An aspartate on a helix of the target, a putative type VI secretion protein from Escherichia coli, sits where an acidic patch meets a group of aromatic side chains. The binder studied here is a nanobody modelled across both surfaces.

Target sequence: MNIVECYMPVFKLISSVRVFPEEYSDYDSTRKNIINTVEEAVRNSEKMSLSDSELDAAFYAVIVMLDEAILCSELPCRKEWRDNLLQIKYFGHSTGGVEFFYKLDKVIESGSQAGWVFLLCLLLGFQR

Starting nanobody: QVQLQESGGGLVQAGGSLRLSCAASGHTLSKYSMGWFRQAPGKEREFVGAISRSGDLTSYADSVKDRFTISRDNAKNTVYLEMNNLKPEDTAVYYCAANSEFIFSGPPEGNYDYWGQGTQVTVSS

In silico complex, binder last:
């Protein structure tokens, strides 16, 4: 089991939101679903033999990807999401793309498994 | 059980600096993500900032951003809050808090399982 597999439910969920946005029209239920899915993925990833820095990097990438993917999607509740970013919930601020690429460079330098999580987040978070 | 103890509080003039420490007895803080909160008289407790277990992720409330810095020193089993350019509105009891189950907790108080007793910081004008 690798860290990408731990986050696969998150990647599947955000892909479904993007393809079938009308099935996710209720803000409260959609947000609860996404948060629960992410937090379960994090708990599973903590069972891996990975450093806390690698776990932090993967979690960071996924949260940034989720906010970007939702704001760029056809989700009916995008306005409510914009007012309540996951980045604000977990980090207290929005972190932007500059910090994302800085952290990507660090995981590449270390050869971390978190690099695969970052790659998938780029593909999912920045598609139209 | 984790018993957290803050220290370093006191009276300081506006514009001054103060460093708070948070230590635990009998437990290794490096296994916890940590947060700092404060409560002024007659107000609800508010988030000040947080730091992940690794120390790589930090966050700060807007009111203290660029003035306060959270750090950790695993060799000393201690988390710090460095407060600079203090203002009278920073007057409060400051609490450290720990989360045992999640790698980074952020602002919500409900994410934190263990709390210190608090240390008073008073900023005179």
């Amino acid at each position: 089991m690798n860290i990408v597999e731990c986050y696969m439910p998150v990647f599947k969920l955000i892909s479904s939101v993007r393809v079938f946005p009308e099935e996710y029209s209720d803000y409260d239920s959609t947000r609860k679903n996404i948060i629960n899915t992410v937090e379960e993925a994090v708990r599973n990833s903590e069972k891996m033999s990975l450093s806390d820095s690698e776990l932090d990097a993967a979690f960071y990438a996924v949260i940034v990807m989720l906010d970007e993917a939702i704001l760029c999607s056809e989700l009916p509740c995008r306005k409510e999401w914009r007012d309540n970013l996951l980045q604000i919930k977990y980090f207290g601020h929005s972190t932007g793309g500059v910090e994302f690429f800085y952290k990507l460079d660090k995981v590449i330098e270390s050869g971390s498994q978190a690099g695969w999580v970052f790659l998938l987040c780029l593909l999912l978070g920045f598609q139209r | 059980q984790v018993q957290l103890q803050e220290s370093g509080g006191g009276l300081v003039q506006a514009g001054g600096s103060l460093r708070l420490s948070c230590a635990a007895s009998g437990h290794t803080l490096s296994k916890y993500s940590m947060g700092w909160f404060r409560q002024a008289p007659g107000k609800e407790r508010e988030f000040v900032g947080a730091i992940s277990r690794s120390g790589d992720l930090t966050s700060y409330a807007d009111s203290v951003k660029d003035r306060f810095t959270i750090s950790r020193d695993n060799a000393k089993n201690t988390v710090y809050l460095e407060m600079n350019n203090l203002k009278p509105e920073d007057t409060a009891v400051y609490y450290c808090a720990a989360n045992s189950e999640f790698i980074f907790s952020g602002p919500p108080e409900g994410n934190y399982d263990y709390w210190g007793q608090g240390t008073q910081v008073t900023v005179s004008s």

All structures and binding outcomes here come from computation, not measurement. Residues are numbered sequentially along each chain, without an antibody numbering scheme.

That aspartate is target D56, and its acidic neighbours are E46 and D52. The nanobody's CDR2 loop faces this patch, while CDR3 covers the target's aromatic F59, Y90 and F91. The nanobody also has a D56 of its own. Each variant makes its substitutions in the current lead, the best nanobody so far.

## Variant 1: S30A

Binder S30, in CDR1, only grazes target D52. Removing its hydroxyl is predicted to be neutral, and the starting design remains the current lead. The variant has no reliable pose to inspect, but the result suggests that the serine contributes little.

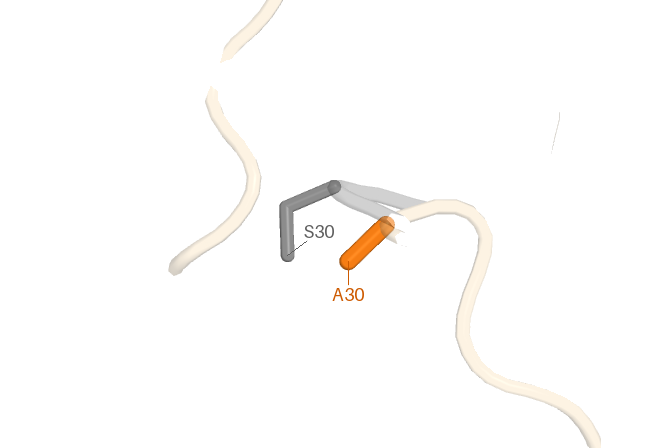
S30A, with the old side chain in gray and the new one in orange; target residues, blue in close-ups, are too distant to appear here. These views use one predicted model apiece and draw its polar contacts as dashes; the description keeps to bonds found in a majority of the models.

## Variant 2: I103P

In CDR3, I103 packs against target V42, E46, L55 and F59, and its backbone hydrogen-bonds to E46. The proline variant is predicted to bind worse and is set aside. Its pose is uncertain, but proline lacks an amide hydrogen and restricts the backbone, so it may disrupt both the bond and the packing.

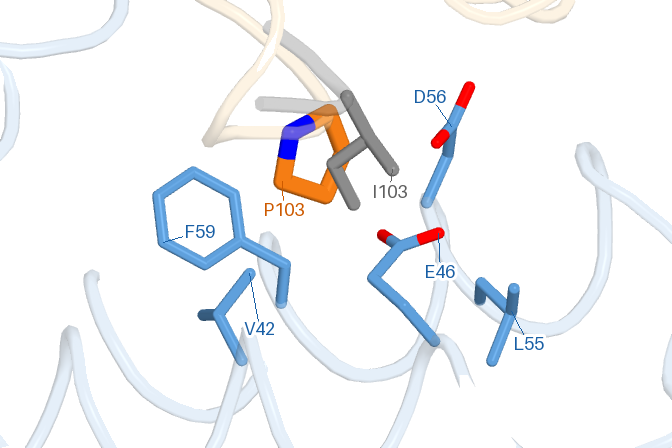
I103P beside target V42, E46, L55, D56 and F59.

## Variant 3: R53P

R53, in CDR2, forms salt bridges with target E46 and D52. Predicted affinity decreases with proline, so arginine stays. No dependable model emerges, though losing a positive charge beside these acids is a plausible cost, as is distorting the loop.

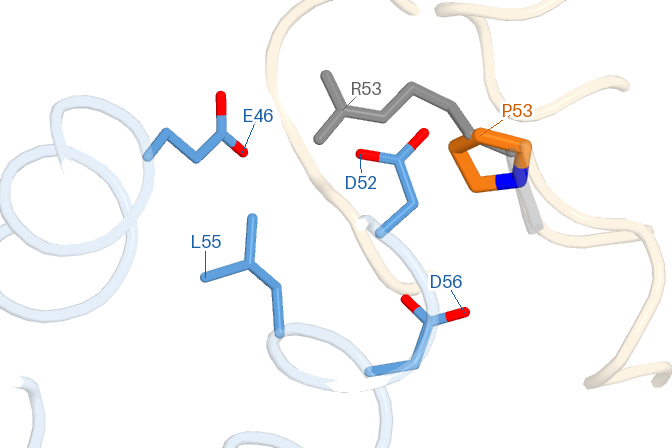
R53P laid onto the earlier design's pose, with target E46, D52, L55 and D56.

## Variant 4: F104M

The ring of F104, in CDR3, rests on target Y90 and F91. Methionine is predicted to be beneficial, and this variant becomes the current lead. M104 packs on F91 alone, so the contacts do not readily explain the gain. A flexible hydrophobic chain may simply fit more comfortably than a rigid ring.

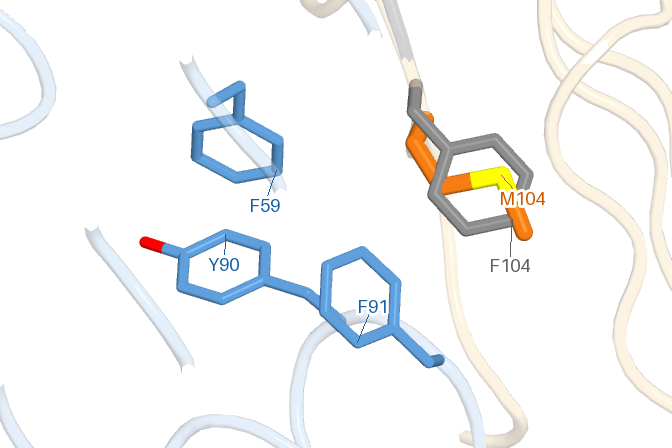
F104M with target F59, Y90 and F91.

## Variant 5: R53K+I103R

In the current lead, binder R53 pairs with target E46 and D52, while binder I103 lies against target F59. Together the substitutions increase predicted affinity, and both are carried forward.

K53 keeps the salt bridge to E46. R103 forms salt bridges with target E46, D52 and D56, hydrogen-bonds to the D52 backbone, and packs along L55, D56 and F59. Binder S54 also gains packing and a backbone hydrogen bond with target D56. Arginine seems suited to this boundary, laying its hydrocarbon stem on nonpolar surface and its charged tip among acids, but this variant cannot separate the effects of the two substitutions.

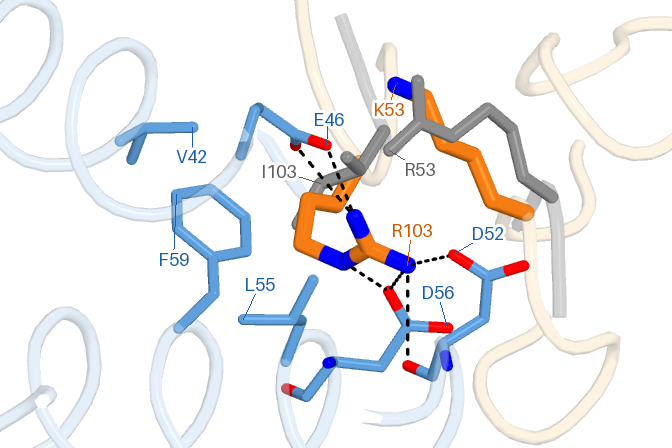
R53K+I103R among target V42, E46, D52, L55, D56 and F59.

## Variant 6: S54Q

S54, in CDR2, nestles against target D52, S53 and D56, hydrogen-bonding to the last through both backbone and side chain. With glutamine the nanobody is predicted to bind far worse, and serine is retained. The variant cannot be placed with confidence; the longer side chain probably has no room here.

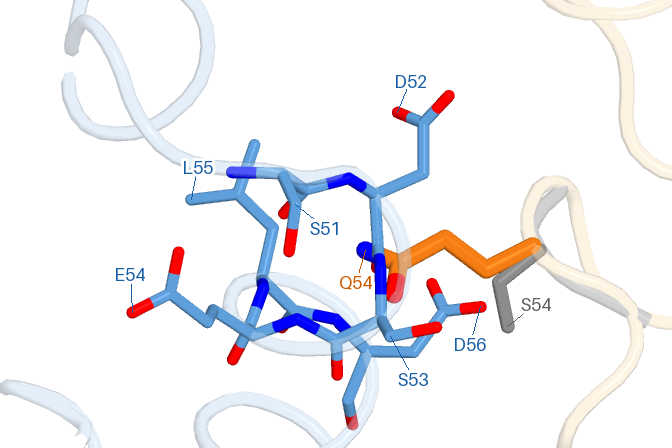
S54Q superimposed on the earlier design's pose, with target residues S51 through D56.

## Variant 7: D56F

The binder's own D56, in CDR2, hydrogen-bonds to target S53. Phenylalanine is predicted to be neutral and is not adopted. The ring gives up that bond and packs on target D56, A57 and K103, while binder S54 loses its packing on target D56. The gains and losses may roughly cancel.

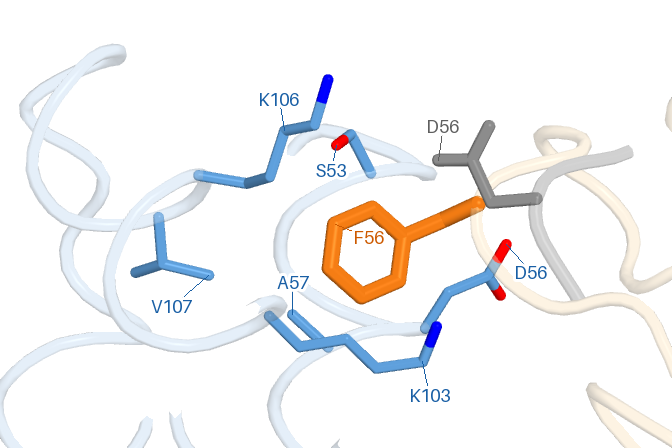
Binder substitution D56F near target S53, D56, A57 and K103.

## Variant 8: S52I

Binder S52, also in CDR2, makes a hydrogen bond to target D56. Isoleucine is predicted to be strongly deleterious, leaving the current lead unchanged. There is no trustworthy pose, but a branched hydrocarbon cannot replace the hydroxyl's bond and would likely crowd the charged aspartate.

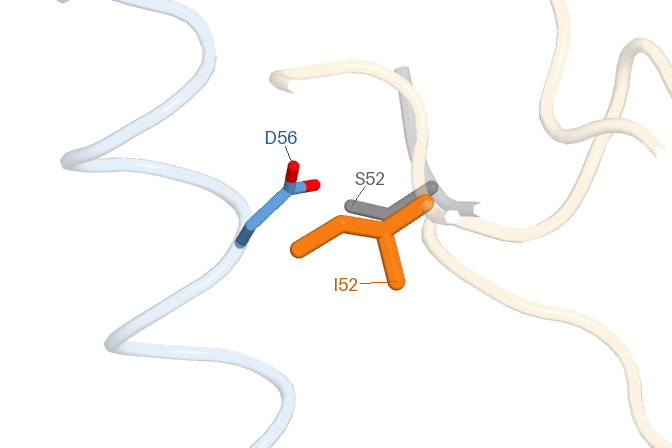
S52I next to target D56.

## Variant 9: P107Y

P107, in CDR3, sits against G92 in a target loop. Predicted affinity decreases with tyrosine, so proline stays. Y107 packs on target I88 instead, which apparently does not make up for losing the G92 contact or proline's restraint on the shape of CDR3.

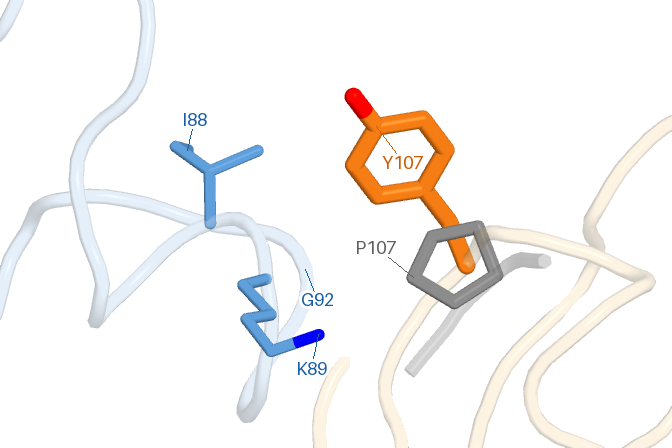
P107Y with target I88, K89 and G92.

## Variant 10: R103K

Binder R103 engages target E46, D52 and D56 while lying along L55 and F59. The lysine variant is predicted to bind worse and is dropped. K103 still forms salt bridges with E46 and D52, but loses the bridge to target D56, the bond to the D52 backbone and the F59 packing. Charge alone seems insufficient: arginine's broad guanidinium group can reach more partners at once.

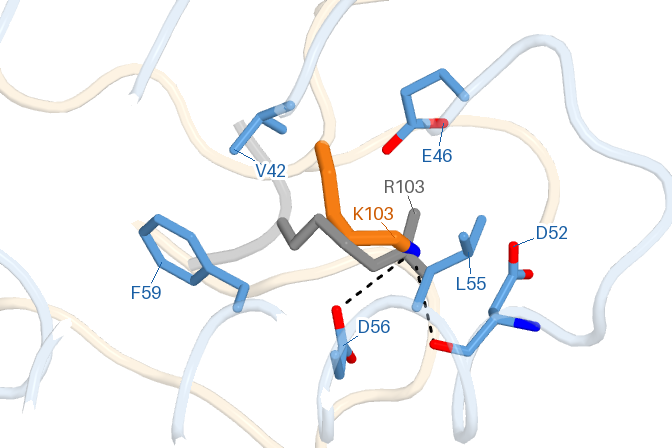
R103K among target V42, E46, D52, L55, D56 and F59.

## Variant 11: S30R

Binder S30 still makes only glancing contact with target D52. Arginine brings a large increase in predicted affinity and joins the current lead.

R30 itself scarcely reaches D52 in this model. Elsewhere, binder F102 gains contact with target I35, and binder E101 moves against the similarly charged target E39. These shifts do not clearly explain so large a gain. Longer-range attraction to the acidic patch is one possibility, consistent with the neutral result for uncharged alanine.

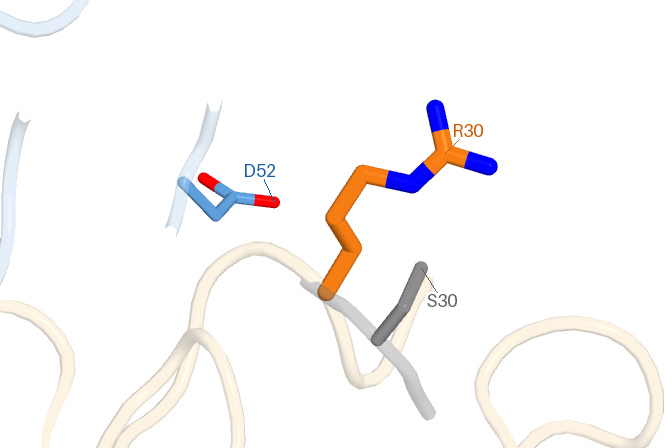
S30R near target D52.

## Variant 12: S105A

S105, in CDR3, lightly brushes target K89 and Y90. Predicted affinity is essentially unchanged with alanine, and serine is kept. A105 is just as peripheral, suggesting that the hydroxyl matters little.

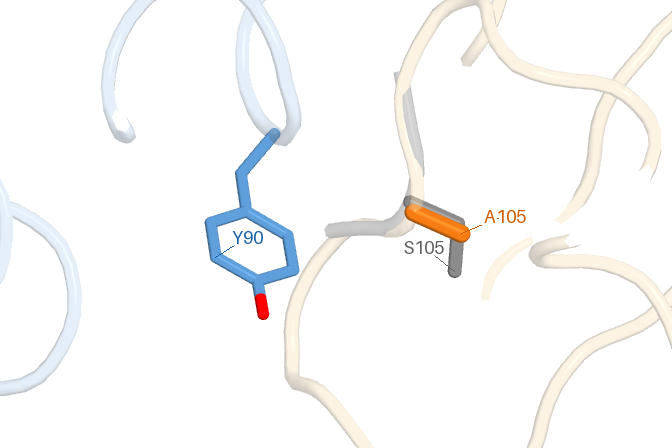
S105A beside target Y90.

## Variant 13: S54R

Binder S54 packs against target D52 and D56 and retains its hydrogen bonds to the latter. Arginine is predicted to be strongly deleterious and is discarded. The pose is unresolved, but the parallel with glutamine suggests that this position needs serine's small size and close hydrogen bonding, even when the replacement offers a complementary charge.

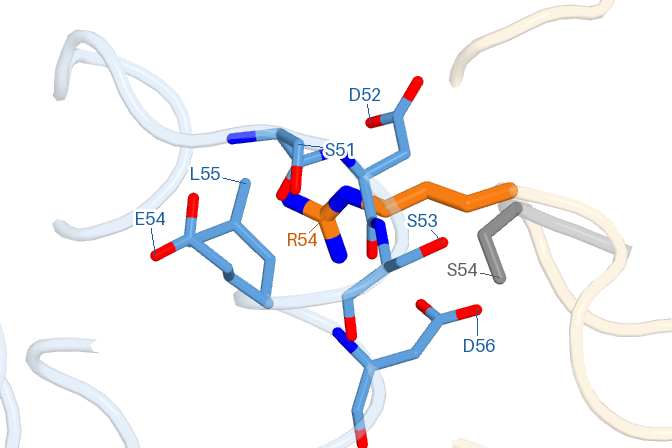
S54R overlaid on the earlier design's pose, with target residues S51 through D56.

## Variant 14: R30Q

Binder R30 lies just within reach of target D52. With glutamine, predicted affinity decreases, so arginine remains. Q30 does form a hydrogen bond to D52, while the contacts of binder E101 with target E39 and binder F102 with target I35 disappear. Taken with serine and alanine, this suggests that positive charge is worth more here than a neutral hydrogen bond.

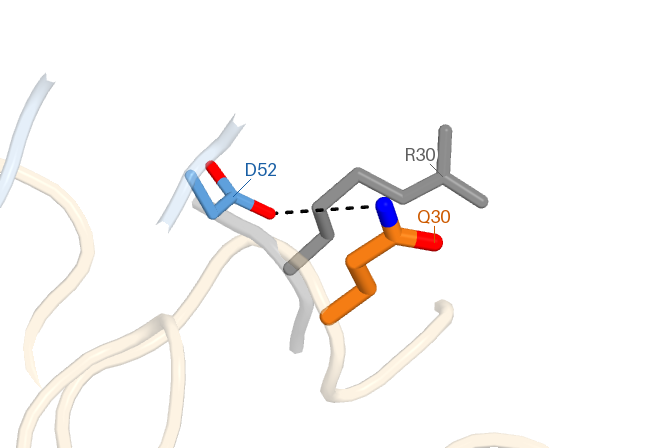
R30Q next to target D52.

## Variant 15: F102V

F102, in CDR3, spreads over target I35, V38, E39, F59 and Y90. The valine variant is predicted to bind better and becomes the current lead.

V102 touches only E39, F59 and Y90, but other contacts appear. Binder R103 reaches target V42, binder L57 meets target F91, and binder G106 forms a backbone hydrogen bond with target K89. The smaller side chain may let the surrounding loops settle more favorably.

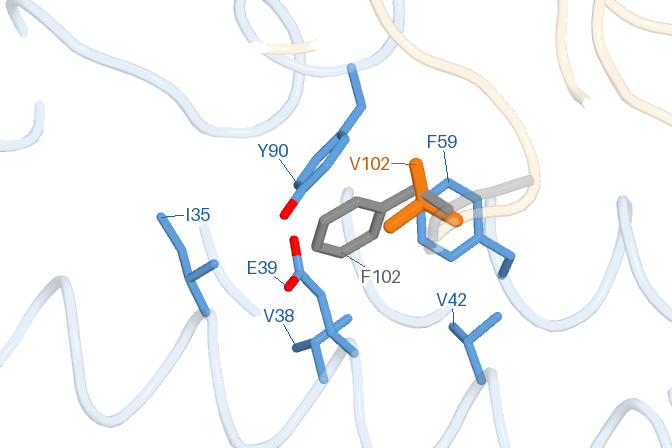
F102V with target I35, V38, E39, V42, F59 and Y90.

## Variant 16: R103K

With R30 and V102 now in the binder, R103 packs on target V42, L55, D56 and F59 and keeps its salt bridges across the acidic patch. In this setting lysine causes a large decrease in predicted affinity, and arginine is retained. No reliable pose is available, but the steeper penalty suggests that the interface has come to depend more on arginine's geometry.

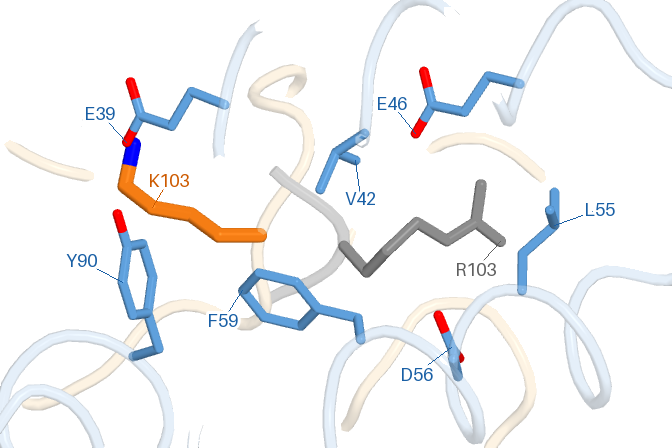
R103K with target E39, V42, E46, L55, D56, F59 and Y90.

## Variant 17: E101K

E101, in CDR3, forms a salt bridge with target R43 but also lies near the negatively charged target E39. Reversing its charge is predicted to be beneficial, and lysine is carried forward.

K101 packs on E39, and binder P108 and N111 gain contacts with target K89, although G106 loses its backbone bond to that residue. Relief of repulsion from E39 probably helps outweigh the lost R43 bridge.

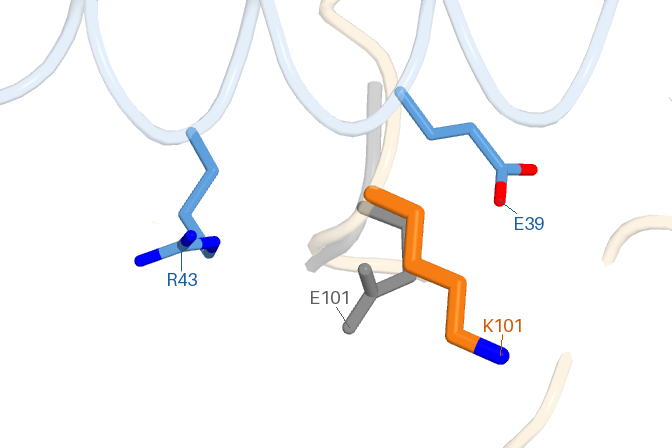
E101K with target E39 and R43.

## The resulting nanobody

The best design combines S30R+R53K+E101K+F102V+I103R+F104M. It is predicted to bind far better than the starting nanobody, and its interface is modelled with confidence.

Final sequence: QVQLQESGGGLVQAGGSLRLSCAASGHTLRKYSMGWFRQAPGKEREFVGAISKSGDLTSYADSVKDRFTISRDNAKNTVYLEMNNLKPEDTAVYYCAANSKVRMSGPPEGNYDYWGQGTQVTVSS

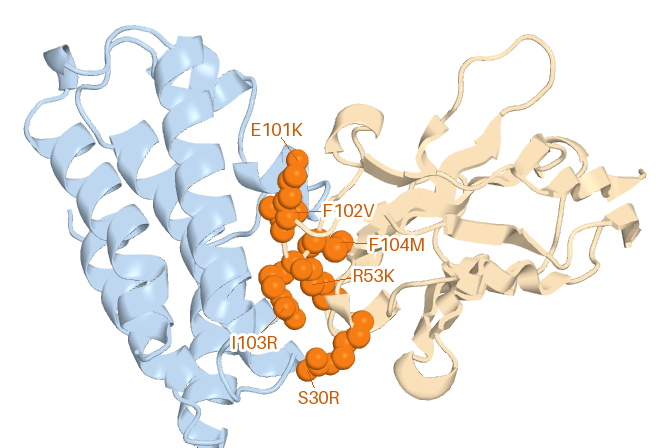
The whole final complex, with the target in pale blue, the binder in pale orange and side chains that differ from the start as orange spheres.

## What this target wants from a binder

The predictions favor well-placed positive charge facing the target's acids. At the centre is arginine at binder position 103, which links target E46, D52 and D56 while packing on V42, L55 and F59. Around it in the final model, binder K53 pairs with target E46, binder R30 forms a salt bridge with target D52, and binder K101 rests on target E39.

Close to target D56, they favor small hydrogen-bonding residues, namely the serines at binder positions 52 and 54. On the aromatic surface, moderate hydrophobic side chains fare better than phenylalanine: valine at 102 against target F59 and Y90, and methionine at 104 against target F91. Binder S59, G106, P107, P108 and N111 complete the interface along target K89 to G92.

The predictions argue against bulky replacements at binder positions 52 and 54, proline at 53 or 103, lysine in place of R103, tyrosine at 107, and glutamate at 101. Extra contact alone is a poor guide, since this site appears to reward side chains whose size, shape and charge all suit their position.